The binder covers a surface of an ApaG domain-containing protein from Flavobacteriales that is built mostly of strands, with aromatic and aliphatic side chains lying among many lysines. The binder is an antibody Fv. All structures and binding effects described here are computed predictions, not experimental findings.

Target: MCRTMLKKNTHIDNIKGIRISVKSKFKKPFLKKNKPLYLFSSSIVVYNFSNSNIQILSNYKCILEPFFKKNSILKFSSKPLLKPGKRVKIYLDHFLKSKAAIVNSYFSMISLNNSKKFKAYIPPIKLTHPEILN

Starting design: VH: QVQLVQSGAEVKKPGASVKVSCKASGYISAYPSLHWVRQAPGQGLEWMGETSHNINLITYNEKFKGKATMTRDTSTSTAYMELSSLRSEDTAVYYCTIKINGLEDEFYWGQGTLVTVSS VL: DIVMTQTPLSLSVTPGQPASISCRSSQSLLYPDGNSYLEWYLQKPGQSPKLLIYKASERYSGVPDRFSGSGSGTGFTLKISRVEAEDVGVYYCFQSYDPPPTFGGGTKLEIK

In silico complex, binder last:
């Protein structure tokens, strides 16, 4: 999954008119069982420039660290509705074992006009701890 | 380690209101989602609603719309649930609970708050 | 609302023997992401519920490997390979597939 997502899509989803932008930042370090962990957060904006009503069902992500990878799925039970011409902001947390990662991700969505389910790919997210960005 | 500490037991008369608090301490995700669950004496568990901070939505079980109001104070990491127009059938233990999708999925429950409504 | 039906309502088990609890949902819990959103909880006397299994078969951290979950779609099973005294309490299945999330009616496990 992680490698396949990385090769296939760096920008636009399967439905023209769904645009996704992302900003990310480091939030804090912490210790868990005497091991450092690093919390990052992404602010993701989903714009619906299509003529269809869209519901957002889940977020699939794969976090790629130098010596570790993890898949995760976040289900949106409320199935937020995104009407034509509207946008929604979604926040995602990323917990890392290391100070750097790439996150490959997509939203699973459904178009209510034709009941078609599809994937809307998020641009690859590069996470880097501030110490490294110096 | 995350801990959810709820406010103490309450005894109320019918028609009153009660506000239950749930304070999260320890490590907390930047945008937690918190659920409320109730358990009437000798009964099973019932989901009441969710505050979804990651999409800024509050979702109520239809059964509790108008009865329950869920709010939060991010500065104190405290969630609140207010129950209005209390009736004897509102007597229950009320739990808060969260799921954190971290390196591992983590699930935390508060200790519960007994609300007794007696006429 | 998705109805969750648990069987049996109660179990009395000799220590060391296996136990099996069934949960059936009125609708499929298989989400488009490939997961079945079914959880199993244990509520010991006087305590908050504690998660045992999530996504039908994933054992929660710290849960003994004698607990296992199986099933997909509408039928699910929690198995305890060798029941111990600390396993006493009420077991609940729970669907988080579609709002409102709903619990099963519970299965009380006791030791003979």
């Amino acid at each position: 999954m992680c490698r396949t997502m990385l090769k296939k899509n760096t920008h636009i989803d399967n439905i023209k008119g769904i645009r996704i932008s992302v900003k990310s930042k480091f939030k804090k370090p912490f210790l868990k069982k005497n091991k450092p962990l690093y919390l990052f957060s992404s602010s993701i904006v989903v714009y619906n420039f299509s003529n269809s009503n869209i519901q957002i069902l889940s977020n699939y992500k794969c976090i790629l660290e130098p010596f570790f990878k993890k898949n995760s799925i976040l289900k949106f039970s409320s199935k937020p509705l995104l009407k034509p011409g509207k946008r929604v902001k979604i926040y995602l947390d990323h917990f890392l074992k290391s100070k750097a990662a790439i996150v490959n991700s997509y939203f699973s969505m459904i178009s209510l006009n034709n009941s078609k389910k599809f994937k809307a790919y998020i641009p690859p997210i590069k996470l880097t701890h501030p110490e490294i960005l110096n | 380690q995350v801990q959810l500490v709820q406010s103490g037991a309450e005894v109320k008369k019918p028609g009153a209101s009660v506000k239950v608090s749930c304070k999260a301490s320890g490590y907390i995700s930047a945008y937690p989602s918190l659920h409320w669950v109730r358990q009437a004496p000798g009964q099973g568990l019932e989901w009441m609603g969710e505050t979804s901070h990651n999409i800024n939505l509050i979702t109520y079980n239809e059964k509790f719309k108008g009865k329950a109001t869920m709010t939060r104070d991010t500065s104190t990491s405290t969630a609140y649930m207010e129950l209005s127009s209390l009736r004897s059938e509102d007597t229950a233990v009320y739990y808060c609970t969260i799921k954190i999708n971290g390196l591992e999925d983590e699930f935390y429950w508060g200790q519960g708050t007994l609300v007794t409504v007696s006429s | 609302d998705i109805v969750m039906t648990q069987t049996p309502l109660s179990l009395s088990v000799t220590p060391g023997q296996p136990a099996s609890i069934s949960c059936r949902s009125s609708q499929s819990l298989l989400y488009p992401d490939g997961n079945s959103y079914l959880e199993w909880y244990l509520q010991k006397p006087g305590q908050s519920p504690k998660l045992l299994i999530y996504k039908a078969s994933e054992r929660y951290s710290g849960v003994p490997d004698r607990f296992s979950g199986s099933g997909s779609g509408t039928g699910f099973t929690l198995k305890i390979s060798r029941v111990e005294a600390e396993d006493v309490g009420v077991y609940y299945c729970f669907q988080s597939y579609d709002p409102p999330p709903t619990f099963g009616g519970g299965t009380k496990l006791e030791i003979k």

Numbering runs sequentially along each chain rather than by an antibody scheme. Binder residues are marked heavy or light, and all others are the target's. Each mutant is made from and compared with the reference, the best design so far.

Against the target, the mutant with S to E at heavy position 29 is predicted to perform worse than the reference. The CDR-H1 serine hydrogen-bonds to target D93. The mutant cannot be placed reliably, but a longer, acidic side chain plausibly sits badly beside that aspartate.

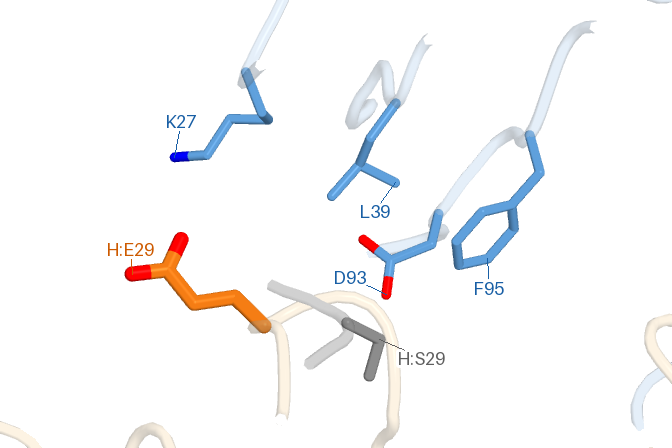
Heavy S to E at position 29, overlaid on the reference pose near target D93 and F95, with the old side chain gray, the new orange and target residues blue. Here and below, any dashes link polar atoms that lie close in one sampled model; only those that persist from model to model count as bonds in the text.

Introduced together, N to Y at heavy position 101 and D to S at light position 33 severely compromise predicted affinity. The CDR-H3 asparagine grazes target I73, L74 and F95, while the CDR-L1 aspartate rests against Y60 and I73. The mutant's pose is uncertain, and this pairing cannot separate the two effects.

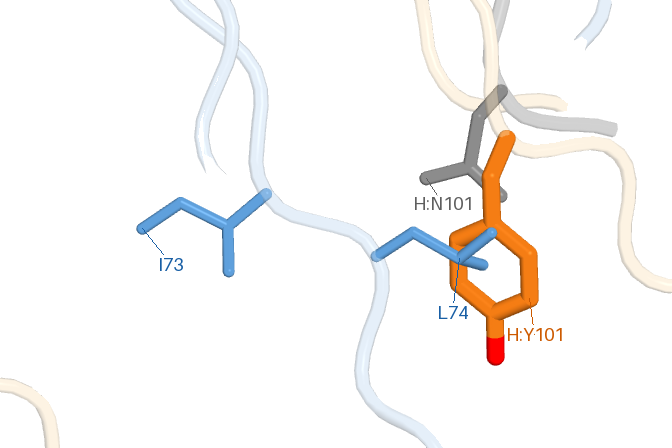
Heavy N to Y at position 101, overlaid on the reference pose beside target I73 and L74.

Set against the reference, the mutant with I to L at heavy position 55 is modelled to bind tighter. Both side chains reach from CDR-H2 to the hydrophobic patch of target F76, P80 and I90, so leucine's different branching may simply fit better. Elsewhere, heavy Y31 meets target S41, and heavy S29 loses its bond to D93. The change is kept.

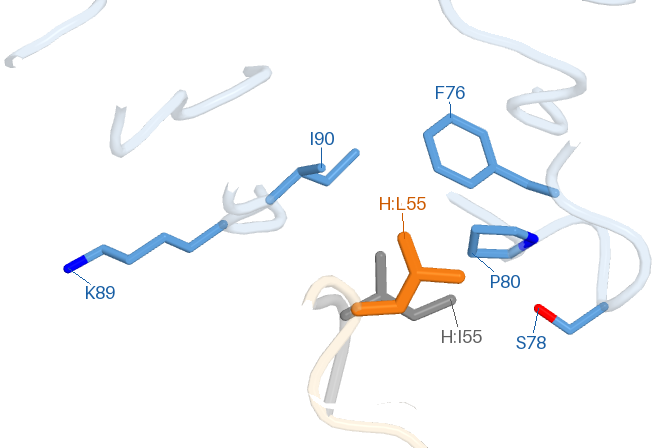
Heavy I to L at position 55, with target F76, P80 and I90.

What N to Y at heavy position 101 does alone is sharply reduce predicted binding. The asparagine only brushes target L74 and F95, and the mutant again has no dependable pose. Tyrosine may be too bulky here, and it could account for the earlier double mutant's loss.

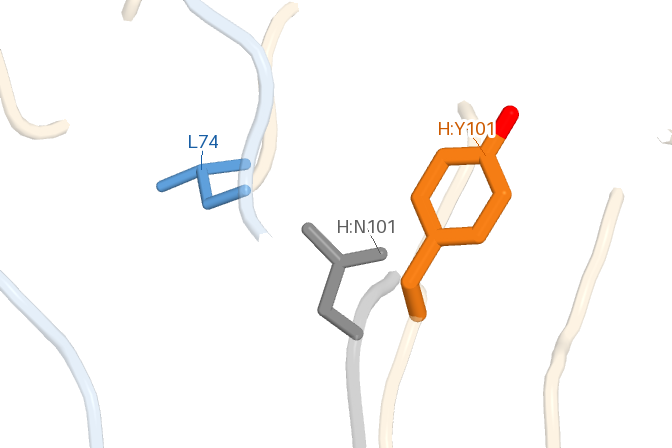
Heavy N to Y at position 101, overlaid on the reference pose beside target L74.

Within CDR-L3, P to L at light position 99 increases computed affinity. Proline contacts target S77, whereas leucine reaches S78 too, perhaps covering that loop more fully. Heavy N54 gains a hydrogen bond to the target Y91 backbone, though heavy Y27 and A30 lose contacts. This mutant becomes the reference.

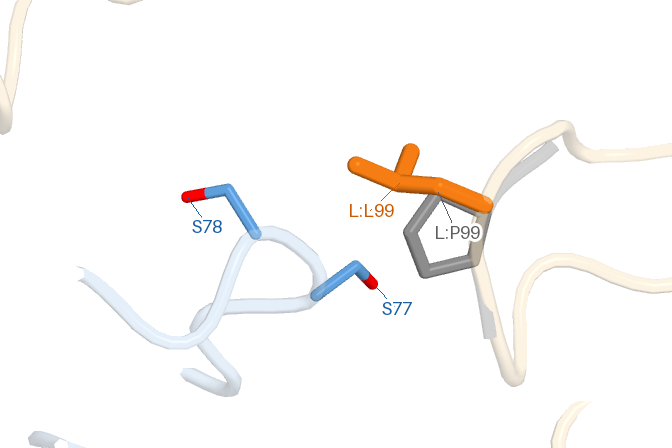
Light P to L at position 99, with target S77 and S78.

With Y to R at light position 37, the binder is expected to bind far less tightly. The CDR-L1 tyrosine lies against target K75, while arginine merely skims I73, and the backbone bond from light S96 to K75 disappears. A positive charge is probably a poor substitute for an aromatic face beside a lysine.

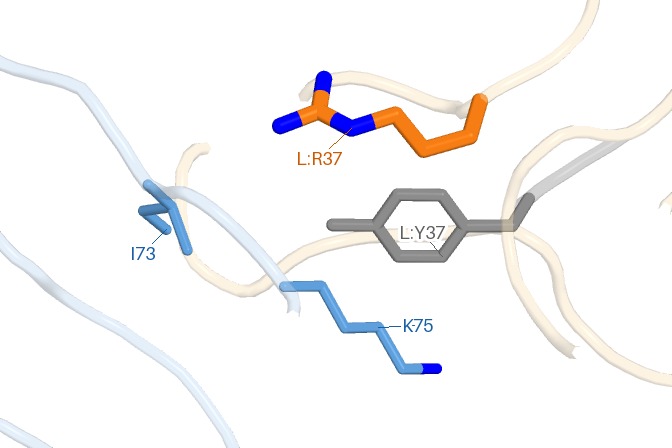
Light Y to R at position 37, with target I73 and K75.

The mutant with A to N at heavy position 30 and D to N at light position 98 is predicted to outperform the reference. Heavy position 30 makes no lasting contact either way, and light position 98 trades a faint touch on target S77 for faint ones on K75 and K79. Heavy Y27 gains target F95 and loses K32. These contacts do not explain the gain, and both changes carry forward without individual credit.

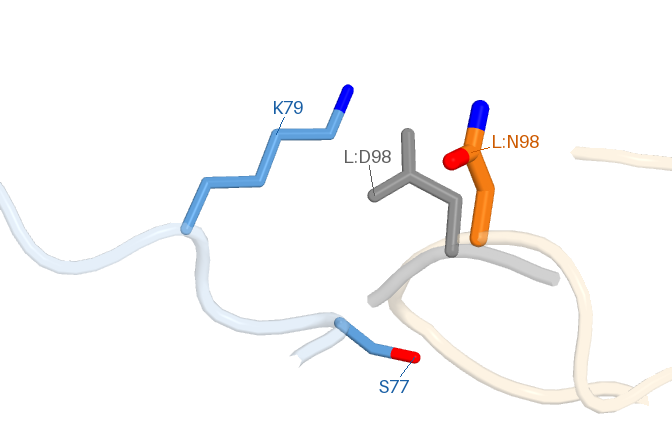
Light D to N at position 98, with target S77 and K79.

Introduced into CDR-H3, L to N at heavy position 103 leaves predicted affinity greatly compromised. Leucine nestles among target L37, F68, F95 and K97 and makes a backbone hydrogen bond to K70. Asparagine only leans on K70, the pose shifts, and heavy I100 leaves F95. A polar amide appears unable to hold this largely hydrophobic pocket.

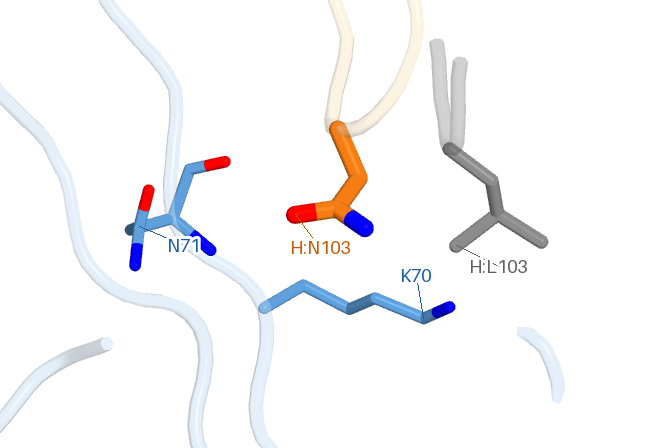
Heavy L to N at position 103 near target K70 and N71, with the old binder overlaid on the new pose.

Compared with the reference, the mutant with Y to T at light position 31 is modelled to bind more weakly. Both residues contact target K75, though threonine presumably offers the lysine less surface than a ring does. The light S96 backbone bond moves from K75 to S77, and light N98 gains a hydrogen bond to K79.

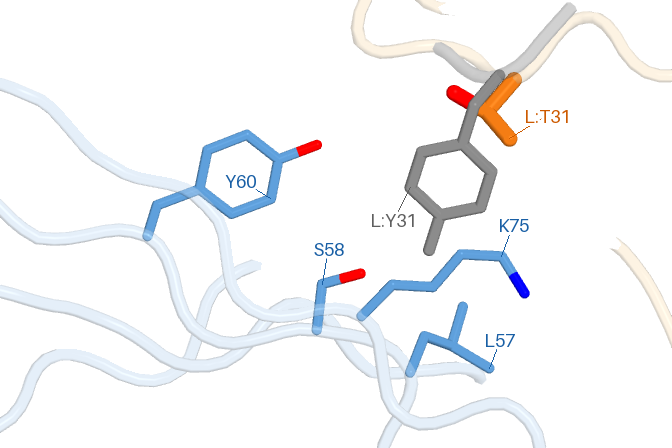
Light Y to T at position 31, with target L57, Y60 and K75.

The effect of I to K at heavy position 28 is a large drop in predicted binding. Isoleucine scarcely meets target K28. The new lysine makes a backbone hydrogen bond to it, but neighbouring heavy Y27 loses its own bond there, along with its contact with F30. That disturbance, or added positive charge near a target lysine, may be responsible.

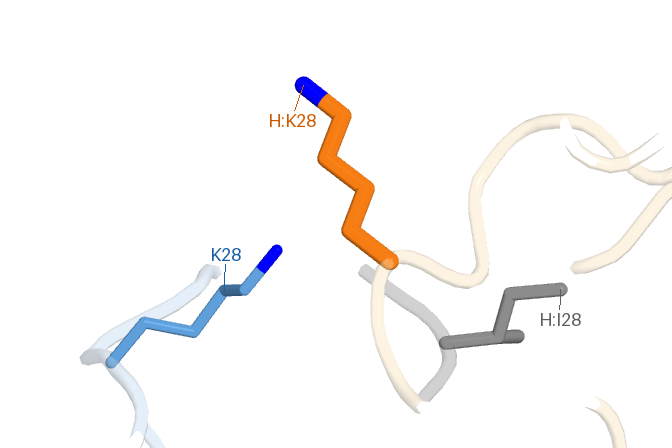
Heavy I to K at position 28, with target K28.

Together, E to D at heavy position 104 and D to N at light position 33 decrease computed affinity. The heavy glutamate has no stable contact, and its replacement just reaches target K32. The light asparagine keeps the contacts with Y60 and I73, while light Y97 loses its backbone bond to K75. Losing a negative charge may matter, but neither change is isolated.

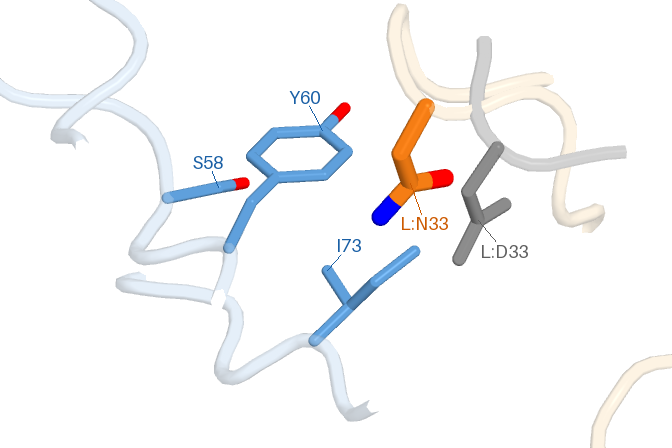
Light D to N at position 33, with target S58, Y60 and I73.

With Y to L at light position 97, much weaker binding is expected. The tyrosine makes a backbone hydrogen bond to target K75. The mutant adopts a different pose, with leucine against target P29 and L31 and bonded backbone to backbone with the latter. Since leucine could supply the original backbone bond, the ring may serve to shape CDR-L3.

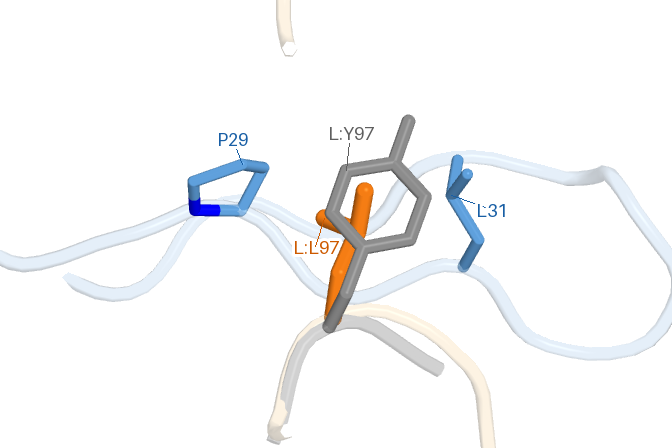
Light Y to L at position 97 near target P29 and L31, with the old binder overlaid on the new pose.

Against the target, the mutant with L to F at light position 99 is predicted to do worse than the reference. Phenylalanine retains target S77 but loses S78, and light Y97 gives up its bond to K75. With both proline and phenylalanine behind leucine, shape seems to count for more than bulk.

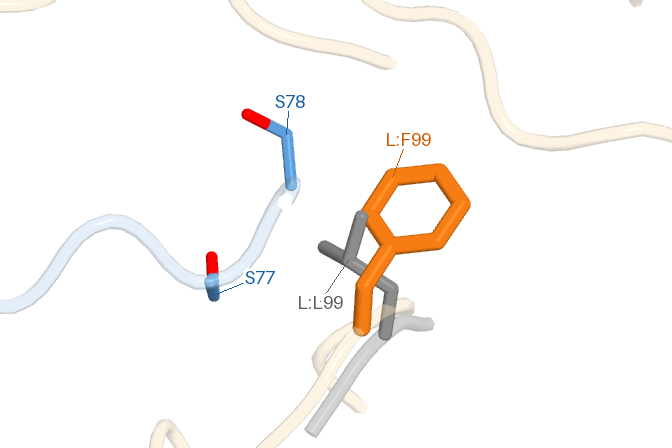
Light L to F at position 99, with target S77 and S78.

Introducing L to S at heavy position 103 and Y to H at light position 31 gives a far lower predicted affinity. The binder sits differently: serine is out of leucine's pocket and only grazes target I73 and K75, while histidine exchanges tyrosine's K75 contact for K79 and a hydrogen bond to Q55. Both positions have suffered from single changes, so either may contribute.

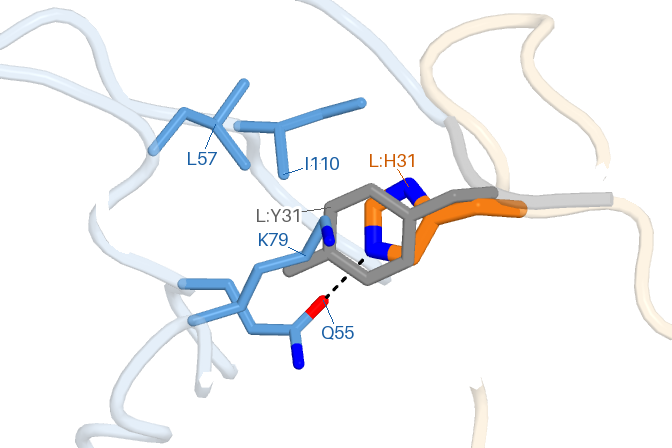
Light Y to H at position 31 near target Q55 and K79, with the old binder overlaid on the new pose.

Next to the reference, the mutant with N to K at heavy position 54 and G to S at heavy position 102 is modelled to bind far more weakly. Asparagine bonds to the target Y91 backbone through both its backbone and its side chain, whereas lysine lies against L74. Serine firms up glycine's slight contact with F95, and heavy E104 gains a salt bridge to K32. The lost Y91 bonds are a plausible cause, though glycine's flexibility may matter too.

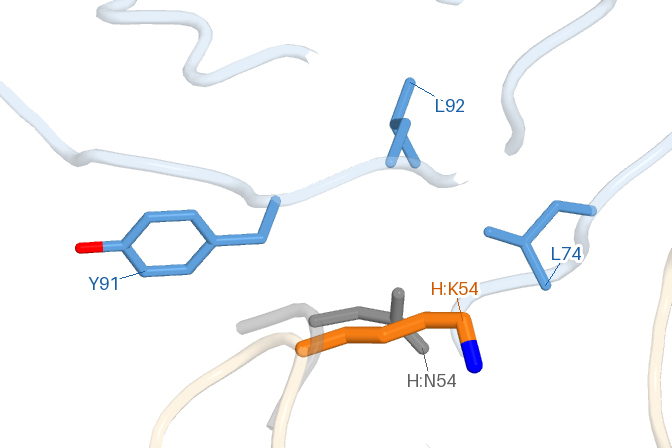
Heavy N to K at position 54, with target L74, Y91 and L92.

What G to S at heavy position 26 and L to I at heavy position 103 do together is reduce predicted binding. Serine turns a marginal contact with target K28 into a backbone hydrogen bond. Isoleucine still meets L37, F68, F95 and K97 but lacks leucine's backbone bond to K70, and light Y97 loses its bond to K75. Keeping the pocket filled may explain why the loss is milder than with asparagine there, though the pairing obscures each change's share.

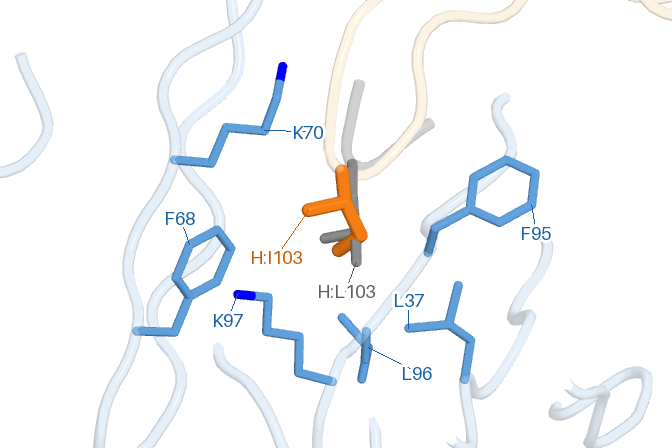
Heavy L to I at position 103, with target L37, F68, K70, F95 and K97.

The best design overall carries I to L at heavy position 55, A to N at heavy position 30, P to L at light position 99 and D to N at light position 98. It is predicted to bind far better than the start, with a confidently modelled interface.

Final design: VH: QVQLVQSGAEVKKPGASVKVSCKASGYISNYPSLHWVRQAPGQGLEWMGETSHNLNLITYNEKFKGKATMTRDTSTSTAYMELSSLRSEDTAVYYCTIKINGLEDEFYWGQGTLVTVSS VL: DIVMTQTPLSLSVTPGQPASISCRSSQSLLYPDGNSYLEWYLQKPGQSPKLLIYKASERYSGVPDRFSGSGSGTGFTLKISRVEAEDVGVYYCFQSYNLPPTFGGGTKLEIK

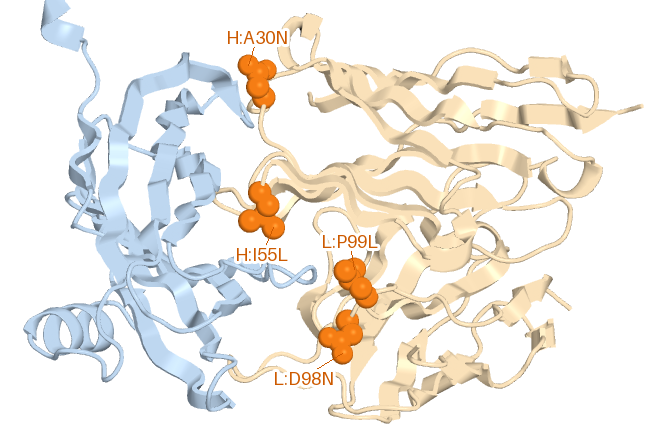
The final complex, with the target pale blue, the binder pale orange and side chains that differ from the start as orange spheres.

The predictions favor leucine at heavy position 103 for the pocket of target L37, F68, F95 and K97, at heavy position 55 for F76, P80 and I90, and at light position 99 for S77 and S78. They favor tyrosines at light positions 31, 37 and 97 around target K75, with heavy N54 bonded to the Y91 backbone and heavy S29 to D93. Heavy Y27 and I100 on target F95, light D33 on Y60 and I73, and a salt bridge from heavy E106 to K32 round out the modelled interface. The predictions disfavor small polar residues at heavy position 103, aromatic rings at heavy position 101 or light position 99, an acid facing target D93, and new positive charges beside the target's lysines.